Researcher: How does an antibody grip a patch of loops and strands crowded with acidic side chains, which are costly to pull out of water, and dotted with basic and hydrophobic ones? The target is a betaproteobacterial protein containing the N-terminal domain of the thiol:disulfide interchange protein DsbD.

Target sequence: MKRLFTLLVVCCFSQAGANNLSNSNAEAFYRLSGKLIERNKLVLTYNIDHCCYIYKRSLSFNSLVAGAEISNVIFPTALQHKDEFFGDVEVYRGKLVIKMDVEISQAHQKLGALKLAAKHQGCSDEGICFLPEDNILSFSFLPGLD

Starting Fv: VH: EVQLVESGGGLVQPKGSLKLSCAASGFNIELVLMNWVRQAPGKGLEWVARIRTEDQNYVTYYADSVKDRFTISRDDSQSMLYLQMNNLKTEDTAMYYCVRSMLSYWGQGTSVTVSS VL: DIQMTQSPASLSASVGETVTITCRASGNIRIFLAWFQQKQGKSPQLLVYNANNLLDGVPSRFSGSGSGTQYSLKINSLQPEDFGSYYCQHYGDNRYTFGGGTKLEIK

Predicted structure:
Amino acid sequence: MKRLFTLLVVCCFSQAGANNLSNSNAEAFYRLSGKLIERNKLVLTYNIDHCCYIYKRSLSFNSLVAGAEISNVIFPTALQHKDEFFGDVEVYRGKLVIKMDVEISQAHQKLGALKLAAKHQGCSDEGICFLPEDNILSFSFLPGLD
Amino acid sequence: EVQLVESGGGLVQPKGSLKLSCAASGFNIELVLMNWVRQAPGKGLEWVARIRTEDQNYVTYYADSVKDRFTISRDDSQSMLYLQMNNLKTEDTAMYYCVRSMLSYWGQGTSVTVSS
Amino acid sequence: DIQMTQSPASLSASVGETVTITCRASGNIRIFLAWFQQKQGKSPQLLVYNANNLLDGVPSRFSGSGSGTQYSLKINSLQPEDFGSYYCQHYGDNRYTFGGGTKLEIK
Repeated sequence: MKRLFTLLVVCCFSQAGANNLSNSNAEAFYRLSGKLIERNKLVLTYNIDHCCYIYKRSLSFNSLVAGAEISNVIFPTALQHKDEFFGDVEVYRGKLVIKMDVEISQAHQKLGALKLAAKHQGCSDEGICFLPEDNILSFSFLPGLD
Repeated sequence: EVQLVESGGGLVQPKGSLKLSCAASGFNIELVLMNWVRQAPGKGLEWVARIRTEDQNYVTYYADSVKDRFTISRDDSQSMLYLQMNNLKTEDTAMYYCVRSMLSYWGQGTSVTVSS
Repeated sequence: DIQMTQSPASLSASVGETVTITCRASGNIRIFLAWFQQKQGKSPQLLVYNANNLLDGVPSRFSGSGSGTQYSLKINSLQPEDFGSYYCQHYGDNRYTFGGGTKLEIK
């Protein structure tokens, strides 16, 4: 009995909140990608521009599809920072890799897709903070067989 | 209220040295990046130097025109920013401004004249 | 390093006219651009940040626009207090880069 699992990671970026301003630089400063491994592990990567940082407390991840749940989110060690907006904070700079578990119900595995909302907020070192942003990531995978 | 007050400018001969000071009040200096910007008489604005915060190890940056001659420093406990200027040239003659990040708060400036 | 080219270097206009000052960056500065006004004998004062955000207290006749490498400051219905020098400034890295300035004079 062979069960071939083909893990296909489809990294889809979308700007939450219908960001249609020509001057929005959220994508330019915070580039998010993701990889779904064996239907049970997500690895998200933020590439954070040198101007900028992300608040650890602003990071959250939620499934947009019923029957899939996110758990056990592992954050790397954060940097200590002080700024005029929130005082003492924990932040990330550069490449940020976040790992988490995904539990996908058998019924939802038949759809072969997962959508994830990833929230973040950050500031530039010049003291300009961006609005909180939602990104939608889509992951495709082959349906499982019993 | 936010205030930045520069001092220490004056007349100095070429190859001389001068140390500028900037007293910050109305905000916590340790939270912000600090800069020096200068303006020669009748000329435009020129960025001189930047110093980052303690959590960034006080890393400094300099304009090419002043690199290896000027040193920016800060004393967060006294709310002070400094610019040590060595080997001064006539081209360094300018009004020197203390500027915190975002450039929304500039001091009044202190005048430096380098002349024989 | 980014270079900022500001034009025109000088501009004569009458009260009530509309004027536009431009800055071109040598590379994409991703809206990290500010505009300053400087009156003679005074420190520069911030007008606009992030290309199009008007600082509180600045009259609505001022507006900024642009993206990428091309940016503009527009002043509608010039008032006597608007005459002076204007500078654009890039601040998206660990240094500031200023445009050469525009002297706005009464015609």

Modeller: Buried charges generally need partners, and hydrophobic groups need cover. All structures and binding changes here come from computation, not experiment. Numbering runs sequentially along each chain. HC and LC mark the antibody's heavy and light chains, and unprefixed residues are the target's. The starting design is our first reference.

Researcher: What does round one, HC R50K/D55P in CDR-H2, do?

Modeller: Predicted affinity is far lower, so the reference stays. HC R50 forms a salt bridge with E126, while HC D55 hydrogen-bonds to H81 and the K82 backbone. The variant has no reliable pose, but lysine's shorter reach and proline's lack of a polar side chain could each be responsible.

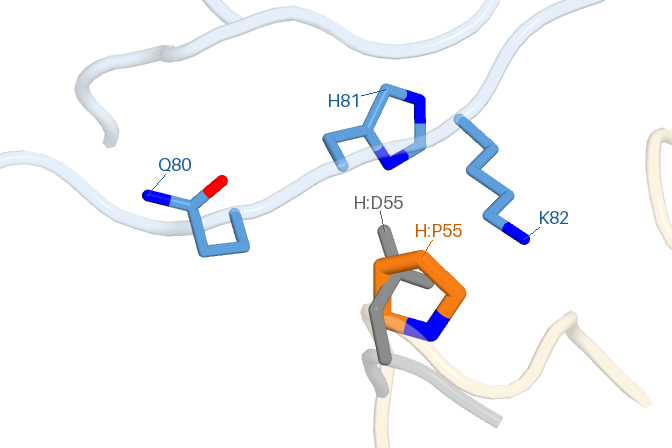
HC D55P, laid onto the earlier pose, near Q80, H81 and K82, with old side chains gray, new ones orange and target residues blue. Throughout, dashed lines are the polar contacts of just the one model drawn; some don't hold up in repeat predictions, and the text doesn't count them.

Researcher: And HC L31V/V32K in CDR-H1, with LC N50M in CDR-L2?

Modeller: This ranks better and becomes the reference. HC V31 still lies against K82, D83 and E84. HC K32 adds a salt bridge to E84, where valine had no steady contact. LC M50 extends asparagine's contact with I128 to F29 and F130. Charge pairing and hydrophobic cover may both help, though the pose also shifts.

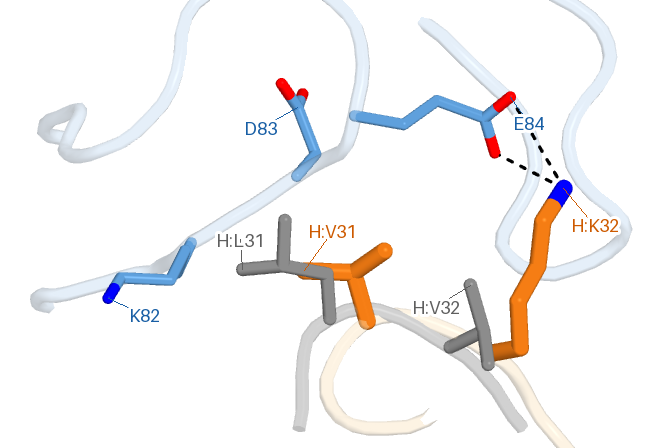
HC L31V/V32K beside K82, D83 and E84.

Researcher: Round three combines HC L33F/R50N with LC R30N in CDR-L1.

Modeller: It is predicted to impair binding severely and is dropped. In the reference, HC L33 in CDR-H1 rests on D125, HC R50 pairs with E126, and LC R30 pairs with D49. No dependable pose emerges, but losing two positive charges opposite acids is a plausible cause.

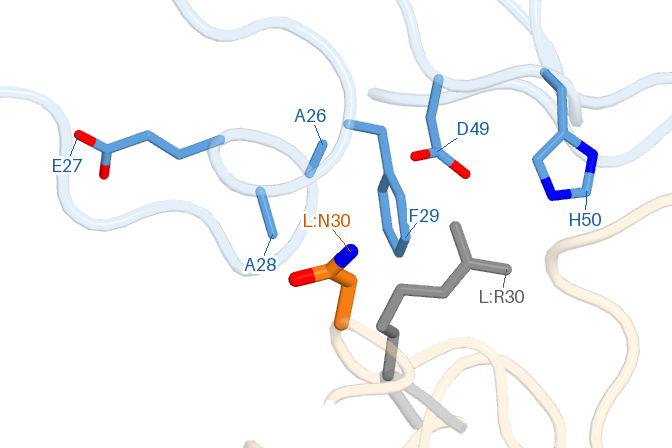
LC R30N near target residues E27, F29 and D49.

Researcher: What about LC M50N/N94D?

Modeller: The pair is predicted to be neutral, so LC M50 stays. The restored asparagine only grazes I128, giving up F29 and F130, and LC position 94 in CDR-L3 makes no steady contact either way. This hints that round two's gain owes more to its HC substitutions.

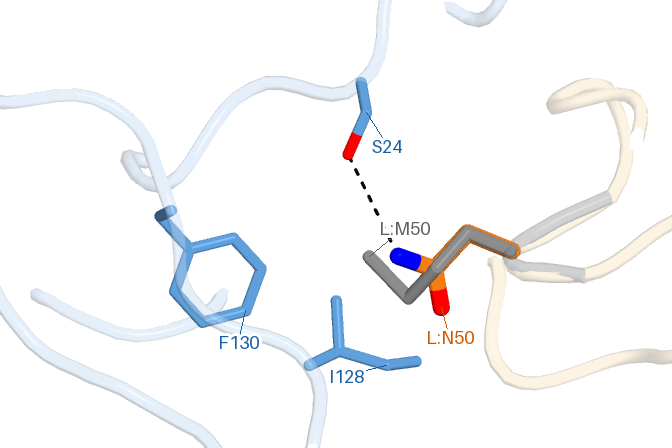
LC M50N near S24, I128 and F130, with the old binder laid onto the new pose.

Researcher: How does HC V31L/S101K with LC F32Y fare?

Modeller: It ranks much worse and is set aside. In the reference, HC V31 touches K82 through E84, HC S101 in CDR-H3 hydrogen-bonds to E126, and LC F32 in CDR-L1 covers F29 and C51. Lysine suits E126 in charge but may be too long here. Without a trustworthy pose, the blame stays unassigned.

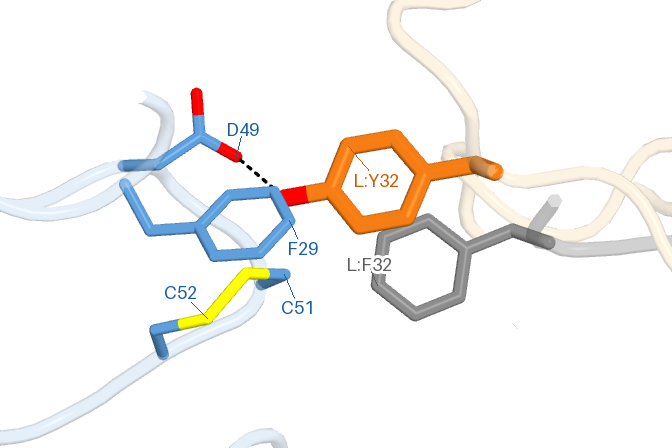
LC F32Y near F29, D49, C51 and C52.

Researcher: Round six is HC L33S with LC I31L, in CDR-H1 and CDR-L1.

Modeller: These are predicted to be strongly deleterious, and neither is kept. HC L33 sits against D125 and LC I31 against F29. Serine offers less surface and leucine branches differently, so either might loosen the fit, although the variant's placement is unresolved.

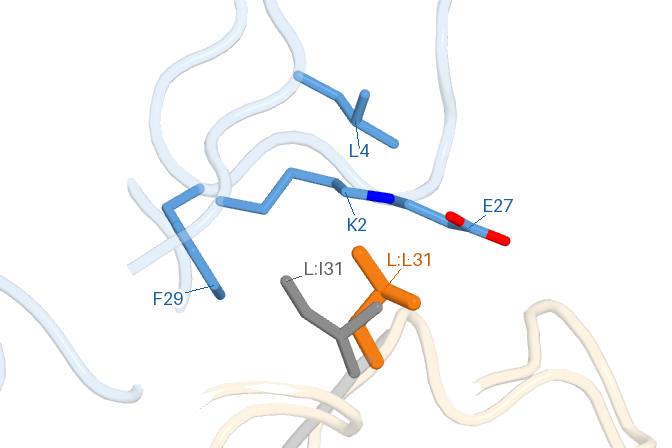
LC I31L near K2, L4, E27 and F29.

Researcher: What happens with LC Y91S/G92Y in CDR-L3?

Modeller: Predicted affinity is higher, giving a new reference. LC S91 still touches E126. Where glycine hardly reached H50, LC Y92 lies against D49 and H50, hydrogen-bonding to D49 and, through its backbone, to H50. The pose adjusts, and LC R30 gains a hydrogen bond to the A28 backbone. Tyrosine's ring and hydroxyl seem suited to this polar loop, but the two substitutions share the credit.

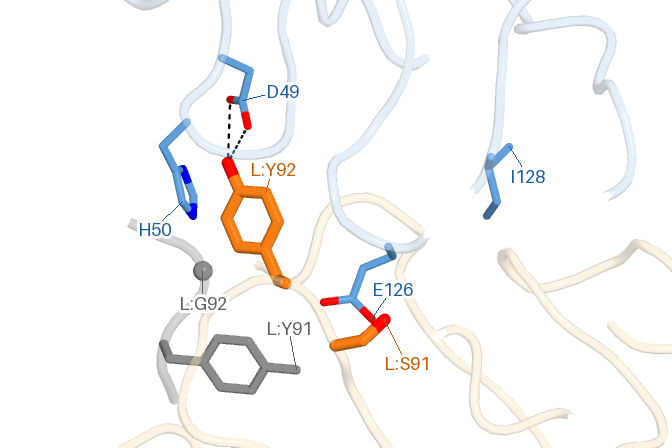
LC Y91S/G92Y with D49, H50, E126 and I128.

Researcher: And HC R50S/D55Y with LC I31E?

Modeller: The combination is predicted to be very harmful, so the reference holds. It removes the arginine paired with E126 and the aspartate bonded to H81 and K82. It also replaces an isoleucine touching E27 and F29 with an acid, which E27 could repel. These remain inferences, since no convincing pose is found.

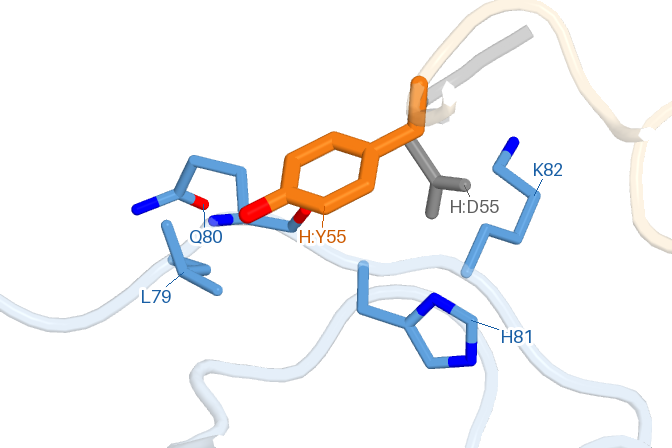
HC D55Y, laid onto the earlier pose, near Q80, H81 and K82.

Researcher: Round nine pairs HC L33S with LC Y49N in the framework.

Modeller: It ranks far below the reference and is discarded, with no settled pose. Both side chains shrink, probably withdrawing leucine's cover from D125 and tyrosine's from N19 and I128. HC L33S is shared with round six, which makes it a suspect, but it never appears alone.

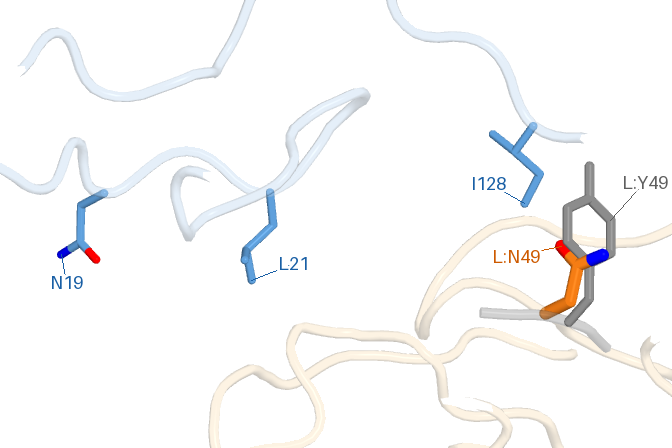
LC Y49N near N19, L21 and I128.

Researcher: What comes of HC K32V with LC Y92G?

Modeller: Predicted affinity is much lower, so both reversions are rejected. Valine loses the E84 salt bridge. Glycine keeps the backbone bond to H50 but loses tyrosine's packing and its bond to D49. As the pose moves, HC S101 and HC M102 also lose hydrogen bonds to E126. At least one of the replaced side chains evidently matters.

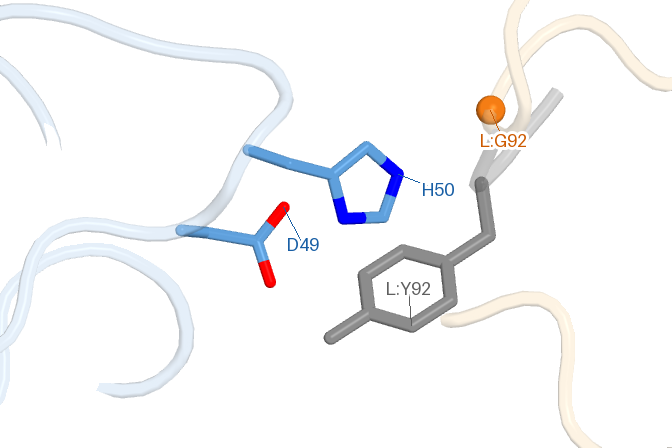
LC Y92G beside D49 and H50.

Researcher: How about HC D55E with LC F32M/S91K?

Modeller: This is predicted to impair binding greatly and is not retained. HC E55 preserves aspartate's contacts, and LC K91 adds a salt bridge to E126. However, LC M32 keeps only F29, losing C51, S124 and E126, and the hydrogen bonding of CDR-H3 to E126 is rearranged. An extra charge pair apparently cannot offset a disturbed fit.

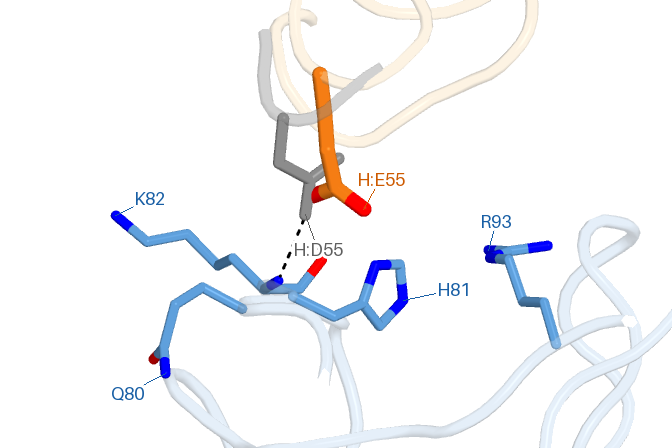
HC D55E near Q80, H81, K82 and R93.

Researcher: Round twelve brings LC F32W/D56N.

Modeller: They are predicted to be harmless but no improvement, so the reference stands. Tryptophan keeps phenylalanine's contacts and adds I128 and F130, while LC position 56 in CDR-L2 remains out of steady contact. The pose shifts, costing the hydrogen bonds from HC S101 to E126 and LC Y92 to D49, so gains and losses may cancel.

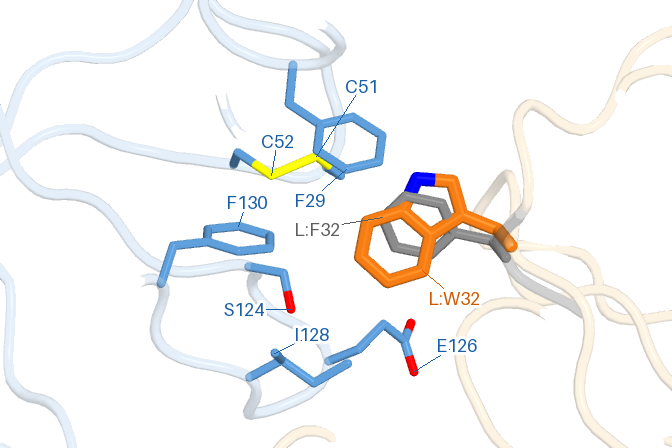
LC F32W with F29, C51, S124, E126, I128 and F130.

Researcher: And LC F32I/Y92D?

Modeller: That ranks worse and is left behind. Isoleucine, like methionine, retains only F29, suggesting that a ring spans this surface better. Aspartate hydrogen-bonds to H50 but loses tyrosine's contact with D49, which its charge may repel.

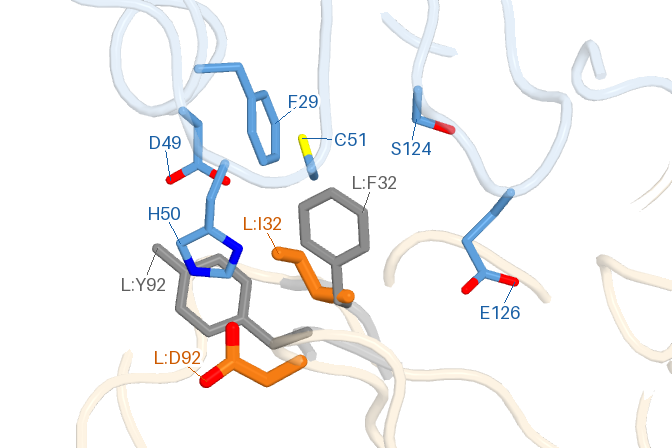
LC F32I/Y92D near F29, D49, H50, C51, S124 and E126.

Researcher: What does HC V31I with LC Y49F do?

Modeller: Predicted affinity is lower, leaving the reference unchanged. Isoleucine keeps K82 and E84 but loses D83, and phenylalanine keeps I128 but loses N19. The same two hydrogen bonds disappear as in round twelve, so even conservative substitutions seem able to unsettle distant contacts.

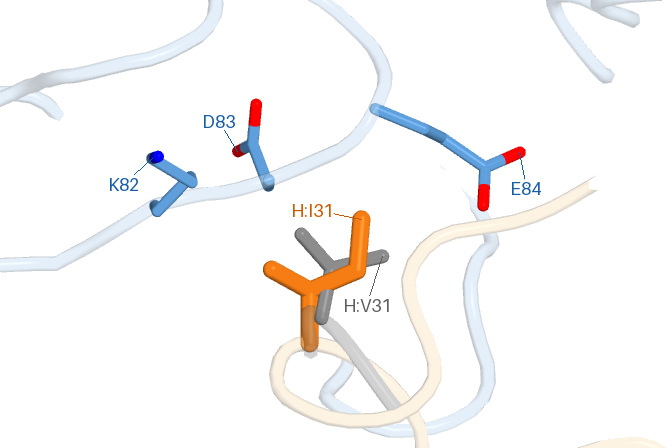
HC V31I beside K82, D83 and E84.

Researcher: Round fifteen is HC L103K in CDR-H3 with LC Y96W in CDR-L3.

Modeller: The pair is predicted to be beneficial and becomes the reference. Neither leucine nor lysine touches the target steadily. Tryptophan gives up tyrosine's hydrogen bond to E126 and only brushes it, while HC M102 gains contact with G127. These contacts do not explain the improvement.

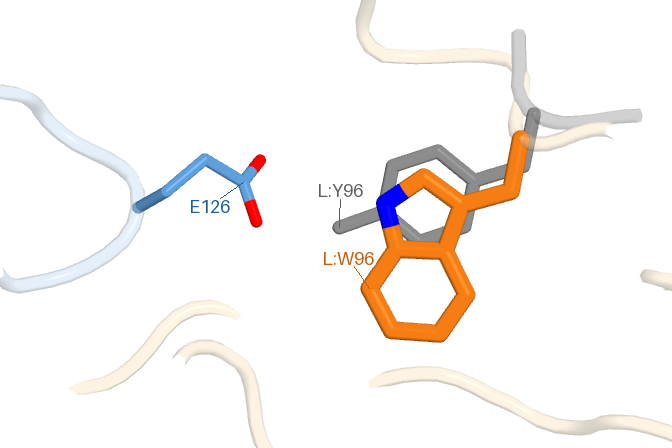
LC Y96W near E126.

Researcher: Which design is best overall?

Modeller: That one, carrying HC L31V/V32K/L103K and LC N50M/Y91S/G92Y/Y96W. It ranks far better than the start, and its predicted interface is confident.

Final Fv: VH: EVQLVESGGGLVQPKGSLKLSCAASGFNIEVKLMNWVRQAPGKGLEWVARIRTEDQNYVTYYADSVKDRFTISRDDSQSMLYLQMNNLKTEDTAMYYCVRSMKSYWGQGTSVTVSS VL: DIQMTQSPASLSASVGETVTITCRASGNIRIFLAWFQQKQGKSPQLLVYMANNLLDGVPSRFSGSGSGTQYSLKINSLQPEDFGSYYCQHSYDNRWTFGGGTKLEIK

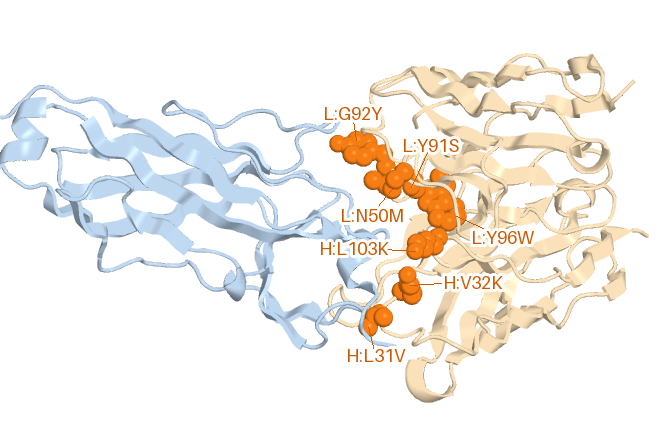
The final complex, with the target pale blue, the binder pale orange and side chains differing from the start as orange spheres.

Researcher: So what does this target want from a binder?

Modeller: The predictions favor positive partners for its acids: HC K32 for E84, HC R52 for D125, HC R50 for E126, and LC R30 for E27 and D49. They retain HC E30 opposite K82 and HC D55 at H81, with HC S101 and the HC M102 backbone hydrogen-bonding to E126. For packing, they favor HC V31 and HC L33, an aromatic ring at LC position 32 over F29 and C51, LC Y49 on I128, and LC Y92 against D49 and H50, next to a small LC S91.

They disfavor removing those arginines, resizing HC L33, putting lysine at HC position 101 or LC position 91, and placing acids beside E27 or D49. Because substitutions always come in combination, these patterns are firmer than the verdict on any single position.